# Recognition of a SnoaL-like domain by a nanobody

The site on this SnoaL-like domain-containing protein from Nocardioides posed a mixed chemical problem. Aromatic side chains, which favor burial, lay close to carboxylates, which are costly to remove from water without a polar partner. A nanobody had to accommodate both. All structures and outcomes here were computed, and none was measured.

Target sequence: MAETVQLLTTYAESIATRDWTRLRAVLADTTVVTLLHTGEQYDADGFVAFNRDYDGGWVFTADEVVDGGERGVLRAHVELEGETFHVATFASLDATSDRLTDLVEVWTEAVSPHPARG

Starting nanobody: QVQLQESGGGLVQAGGSLRLSCAASGRTSGIGFVGWFRQAPGKEREFVAAINRSSGSTNYADSVKGRFTISRDNAKNTVYLQMNSLKPEDTAVYYCAAAPEFRGSFRYGYWGQGTQVTVSS

Predicted structure:
């Protein structure tokens, strides 16, 4: 039986190495991926295409995987064109397929504190 | 690194037209959005229009809808702002800005030096 932590580790490696076949293999056929910060939603195939179609020299780095049992969290960041983007990706184990399901992501760009905060 | 250079600003009478250009140089792969912003004296910089470099989708501030058109020529790494039916309140320094984007998160981190647009009544 696959564990959510192991699947999220494979998920992160697949994105980091641009292995789209491997990325698709860890996603349940019925999963929905929600980008919380925009409200956009993707099915499994759409999410793989969404990742594959980004151009440029972006570098994806996994920072940690938090074990919550049936639901886990990947914390990661992307470096792209001098900017850093941070993500928390929540995912559950689909026990039927032994794949990830119910993915929710929240992304943010790294920014300096507002000048009024000092 | 991306460098942006605006051109096409100038003096025009109300009701006239101008076309601004934003030429990008350097590494433009990975830039998700190019936008135009403007700042009038004593006011905050405000959003005018933006274009998604890959899809061509556009977005406009309400104050310019129907009068301004943003477009792109990816082969020339250039974005244009066609400004029609210009009004004195469109007078401002216009800035081009570029935003790296990943999964809907983005930041306009690259800015041009600006070009003056002056609309006389």
């Amino acid at each position: 039986m696959a564990e959510t932590v192991q699947l999220l580790t494979t998920y992160a490696e697949s994105i980091a190495t641009r292995d789209w076949t491997r990325l698709r293999a860890v996603l349940a056929d019925t999963t929905v991926v929600t980008l919380l910060h925009t409200g956009e939603q993707y099915d499994a195939d759409g999410f793989v295409a969404f990742n594959r179609d980004y151009d440029g020299g972006w570098v994806f780095t996994a920072d940690e995987v938090v074990d919550g049992g049936e639901r886990g969290v990947l914390r990661a960041h992307v470096e792209l064109e001098g900017e850093t983007f941070h993500v928390a990706t929540f995912a559950s184990l689909d026990a039927t397929s032994d794949r990830l399901t119910d993915l929710v992501e929240v992304w943010t760009e790294a920014v300096s504190p507002h000048p009024a905060r000092g | 690194q991306v460098q942006l250079q605006e051109s096409g600003g100038g003096l025009v009478q109300a009701g006239g037209s101008l076309r601004l250009s934003c030429a990008a140089s350097g590494r433009t792969s990975g830039i998700g959005f190019v936008g135009w912003f403007r700042q009038a004296p004593g006011k905050e910089r405000e959003f005018v229009a933006a274009i998604n470099r890959s899809s061509g989708s556009t977005n406009y501030a309400d104050s310019v809808k129907g009068r301004f058109t943003i477009s792109r020529d990816n082969a020339k790494n250039t974005v244009y702002l066609q400004m029609n039916s210009l009004k004195p309140e469109d007078t401002a320094v216009y800035y081009c800005a570029a935003a790296p984007e990943f999964r809907g998160s983005f930041r306009y981190g690259y800015w041009g030096q600006g070009t003056q647009v002056t609309v006389s009544s």

Numbering runs sequentially along each chain, without an antibody scheme. Initially, the binder's CDR3 loop set F102 and R103 among the target's aromatic residues, while its R27 and R107 paired with target E81 and E83. Each design was compared with the template, the best design up to that point.

## R103P and R107G

With the starting template as the baseline, R103P with R107G sharply lowered predicted affinity. Binder R103 had hydrogen-bonded to target H37, N51 and Y54 and paired with E105. Proline lacks a backbone NH, and the edits removed two salt-bridging side chains. The variant could not be placed reliably, and neither edit could be blamed alone.

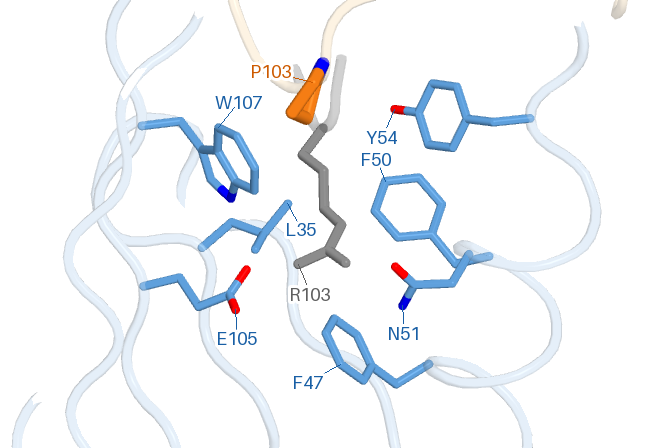
R103P laid onto the earlier pose, with the old side chain gray, the new one orange and target residues, including F50, Y54 and E105, blue. Here and below, any dashes link polar atoms that lie close in one sampled model; the text follows the consensus of the predictions, so the two can differ.

## S29N

S29N, within CDR1, had a neutral influence on predicted binding. Asparagine, like serine, only grazed target D55, G56 and E81, so its amide found no firm partner. The template was retained.

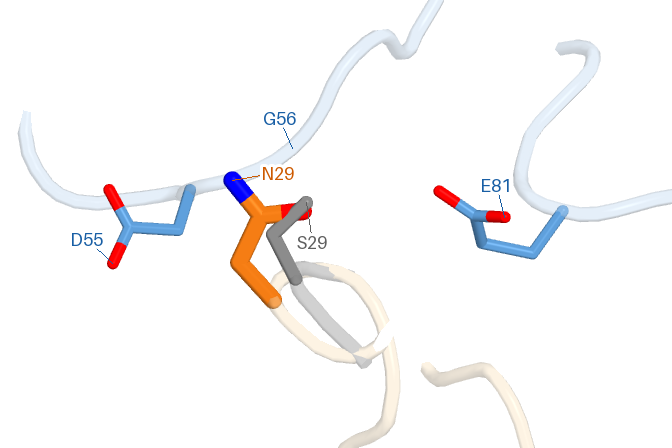
S29N beside target D55, G56 and E81.

## S105A

For S105A in CDR3, the computed verdict was favorable. Alanine still lay against target F85, W107 and T108 but gave up serine's hydrogen bonds to E109. Those bonds may not have repaid the cost of dehydrating a hydroxyl beside aromatic rings. This design became the template.

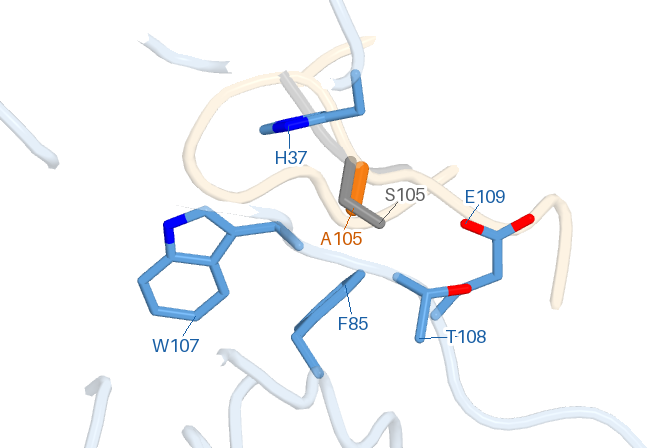
S105A with target F85, W107, T108 and E109.

## F102H

Variant F102H was modelled as a compromised binder. Histidine met the same target residues, Y54, W58, V78, F85 and W107, although binder P100 lost touch with target F85. The polar imidazole probably suited this hydrophobic pocket less well than a phenyl ring. F102 stayed.

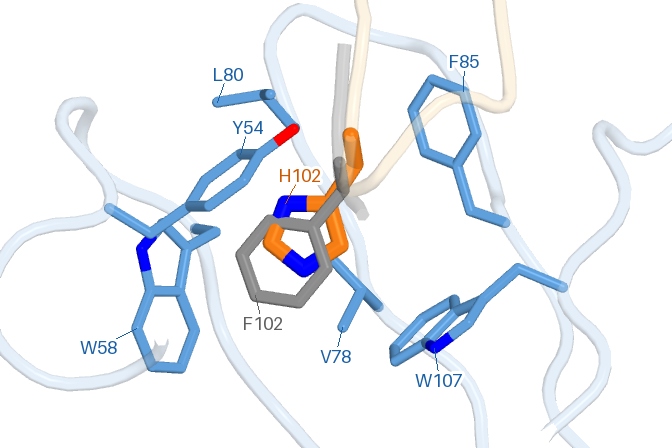
F102H among target Y54, W58, V78, F85 and W107.

## S29Q

Predicted affinity following S29Q turned out essentially unchanged. The longer glutamine rested on target D55, which serine had only brushed, but the added contact brought no evident benefit and the edit was not adopted.

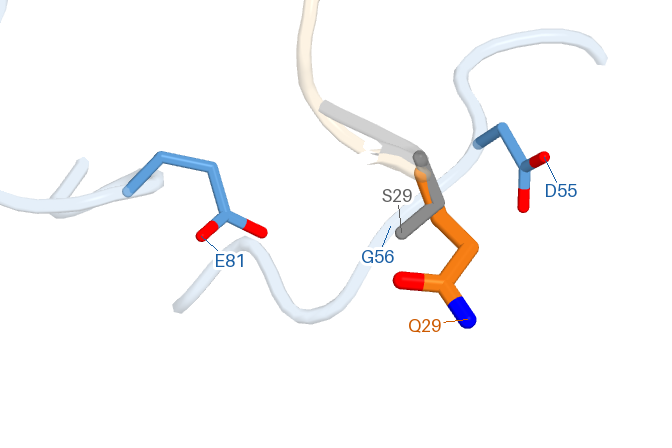
S29Q near target D55, G56 and E81.

## R103K

The modelled interaction of the R103K variant gained strength over the template. Lysine preserved the backbone hydrogen bonds to target H37 and Y54, the bond to N51 and the packing against F50, Y54 and W107. It gave up contact with F47 and the E105 salt bridge, so the contacts did not explain the gain, though a slimmer cation may have fitted more easily. K103 was carried forward.

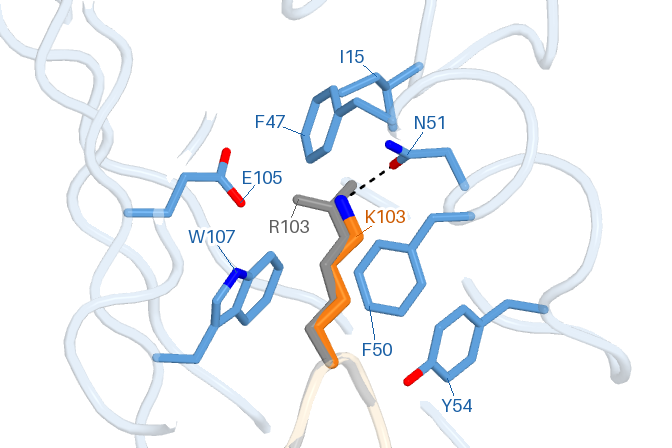
R103K with target F47, F50, N51, Y54, E105 and W107.

## S29K, F102I, G104H and G109K

Relative to the template, S29K, F102I, G104H and G109K together greatly lowered expected affinity. No dependable binding geometry emerged. Isoleucine removed the binder's ring from the aromatic pocket, while bulky residues replaced glycines lying near target H37 and E83. Either could have disturbed CDR3, but no single cause was isolated, and the set was discarded.

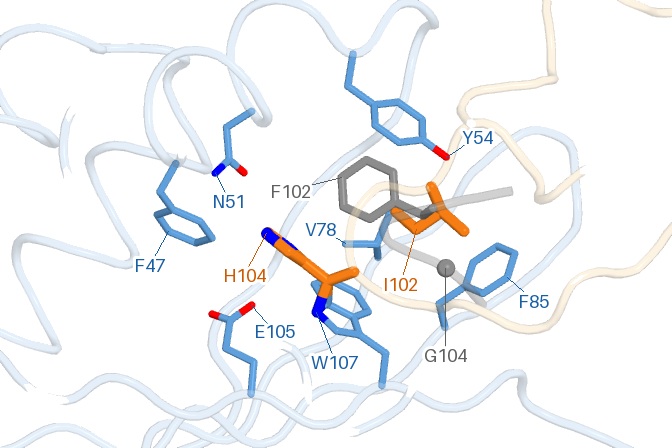
F102I and G104H with target F47, Y54, F85 and W107.

## P100V, G104S, F106Q and Y110R

P100V, G104S, F106Q and Y110R, all within CDR3, strongly disfavored predicted binding. Valine added contacts with target L80 and F85, serine hydrogen-bonded to target E40, and glutamine remained peripheral. Arginine lost the tyrosine's hold on target E81. That loss, or a loop less well organized without its proline and two aromatic rings, may have outweighed the additions. The template stood.

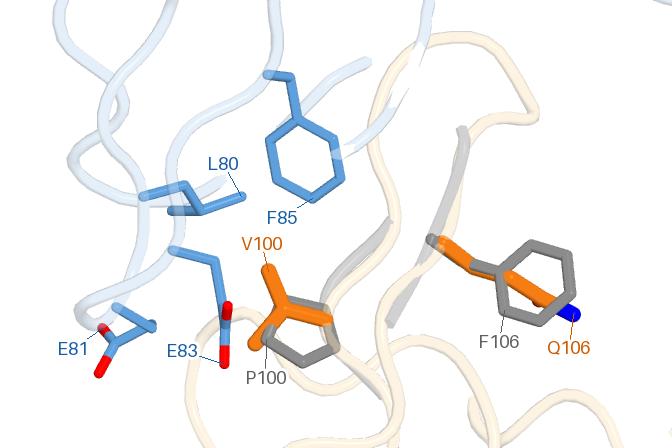
P100V and F106Q with target L80, E81, E83 and F85.

## S29Q, F33Y, F106Y and G109N

For S29Q, F33Y, F106Y and G109N together, the predicted verdict was favorable. Binder N109 hydrogen-bonded to target E83 and the backbone of E81, where glycine had offered little. Target D55 gained contact with binder Q29, a backbone hydrogen bond from G30 and a salt bridge from R53 in CDR2. Binder Y33 made no lasting contact, and Y106 only a marginal one.

S29Q alone had been neutral on an earlier template, suggesting that the other edits mattered, though their shares were unresolved. All four entered the template.

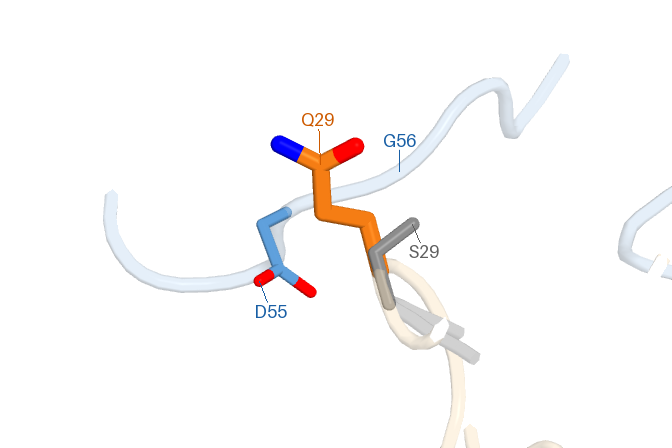
S29Q beside target D55 and G56.

## Y106S

Variant Y106S behaved in the prediction as a weaker binder and was set aside. Tyrosine had merely skimmed target F85 and E109, and serine skimmed only E109. Yet binder Q29, G30 and R53 all released target D55, while contacts appeared at E81 and E109. The ring may have supported the binding geometry indirectly.

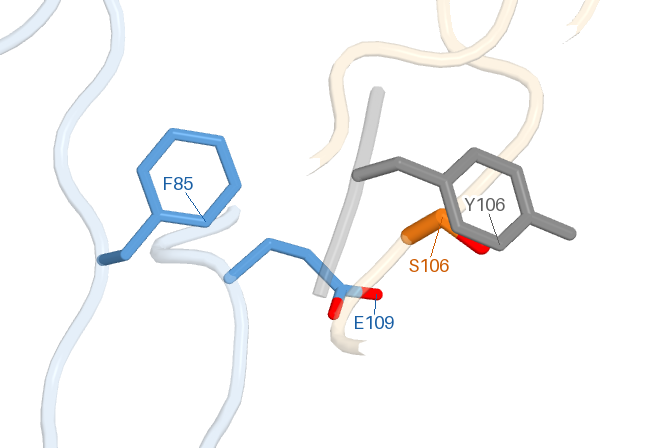
Y106S near target F85 and E109.

## N109V

Computed affinity following N109V turned out lower. Valine still leaned on target E83 but could not reproduce the amide's hydrogen bonds to E81 and E83, and the contacts with target D55 also disappeared. This single edit suggested that polar bonding mattered here beyond filling space. The binder kept N109.

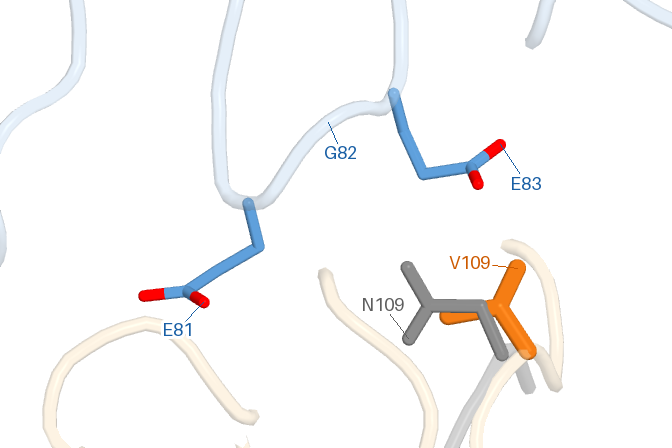
N109V with target E81, G82 and E83.

## P100K and Y110L

With P100K and Y110L, the predicted interaction lost strength against the template. Lysine gained a hydrogen bond to the backbone of target E81 but lacked proline's packing against L80 and E81. Leucine lost tyrosine's bond and packing with E81, and the network around target D55 dissolved. The two effects were inseparable, and neither edit was kept.

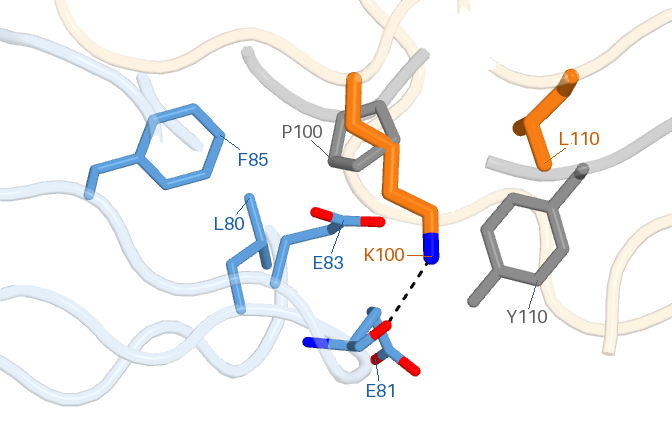
P100K and Y110L with target L80, E81, E83 and F85.

## A105S

Against the template, the reversion A105S lowered modelled affinity. Serine recovered its hydrogen bonds to target E109 and kept the same packing partners. Alanine, which stayed, had now been preferred in two backgrounds, strengthening the inference that this spot suited a nonpolar group.

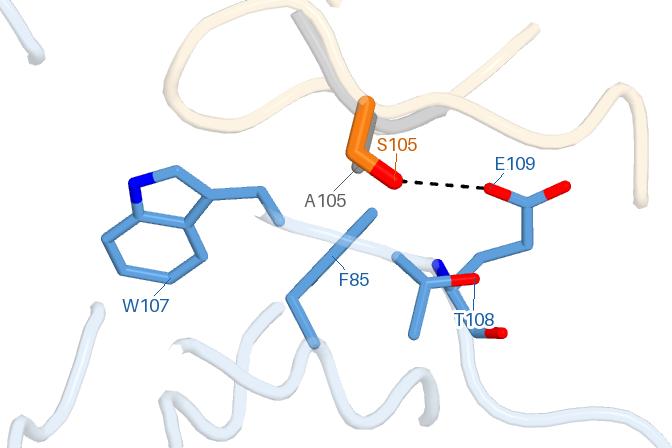
A105S with target F85, W107, T108 and E109.

## F102G and Y110F

F102G and Y110F within CDR3 heavily disfavored predicted binding and were rejected. Glycine removed the ring that had filled the aromatic pocket, and phenylalanine lacked the hydroxyl available for bonding to target E81. The emptied pocket was plausibly the larger cost, but the edits were not separated and the pose was uncertain.

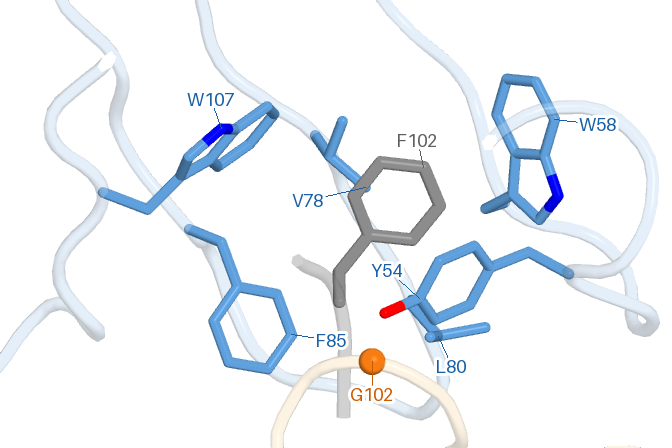
F102G laid onto the earlier pose, among target Y54, W58, V78, F85 and W107.

## R107Y

For R107Y, the computed verdict was unfavorable. The binder exchanged its salt bridge to target E83 for packing on target E109 and V111 and a backbone hydrogen bond to E109. Despite further gains at E81 and E83, the contacts with target D55 were lost, perhaps because the bulky ring shifted the binder. The template was unchanged.

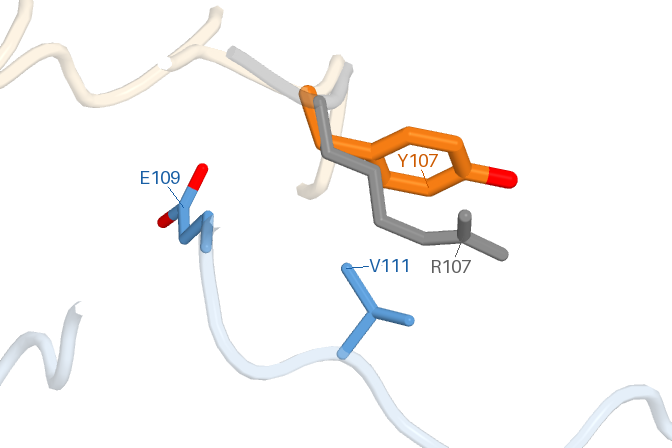
R107Y near target E109 and V111, with the old binder laid onto the new pose.

## R27S and R107V

The variant carrying R27S and R107V was predicted to be an improved binder and became the template. Both salt bridges, to target E81 and E83, vanished, as did the contact of binder P100 with E83. Serine had no stable partner, while valine nestled against target E83 and E109. The contacts did not readily explain the gain, nor was either edit isolated. Possibly the ion pairs had contributed little after desolvation.

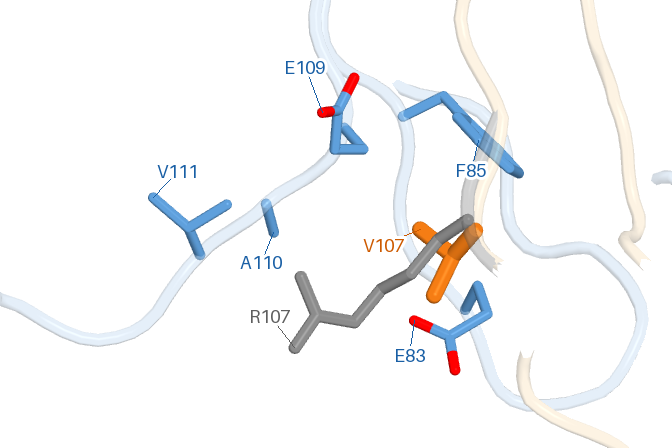
R107V with target E83, F85, E109 and V111.

## The resulting nanobody

This last design was the best overall, with a confidently modelled interface and far better predicted binding than the start. It carried R27S, S29Q, F33Y, R103K, S105A, F106Y, R107V and G109N.

Final sequence: QVQLQESGGGLVQAGGSLRLSCAASGSTQGIGYVGWFRQAPGKEREFVAAINRSSGSTNYADSVKGRFTISRDNAKNTVYLQMNSLKPEDTAVYYCAAAPEFKGAYVYNYWGQGTQVTVSS

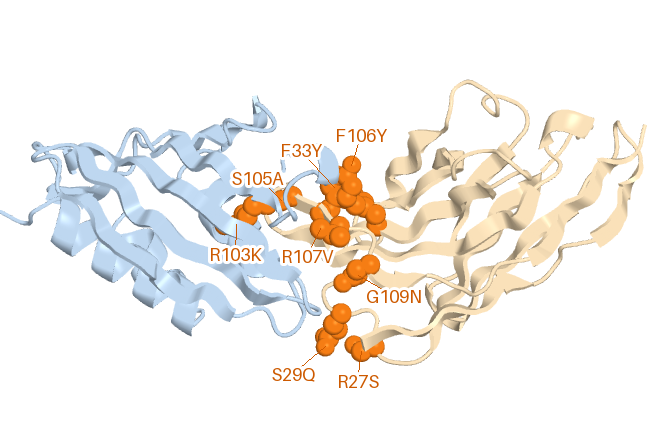
The final complex, with the target pale blue, the binder pale orange and side chains that differ from the start as orange spheres.

## What this target asked of a binder

The predictions favored an interface carried by CDR3. At its center, binder position 102 suited a nonpolar aromatic ring, 103 suited lysine over arginine, and 105 suited alanine against target F85 and W107.

Along the acidic edge, they favored the binder's hydrogen-bonding N109 and an aromatic residue at 106. Binder P100 and Y110 were best retained, although they were only changed in combinations. Compact V107 did well alongside S27, and the best designs engaged target D55 through binder Q29, G30 and R53.

The predictions argued against histidine at binder position 102, serine at 105 or 106, tyrosine at 107 and valine at 109. Combinations that removed the ring at 102 or placed proline at 103 were among the poorest. Extra hydrogen bonds and salt bridges did not reliably improve predicted binding, which appeared to depend more on matching each side chain to its surroundings.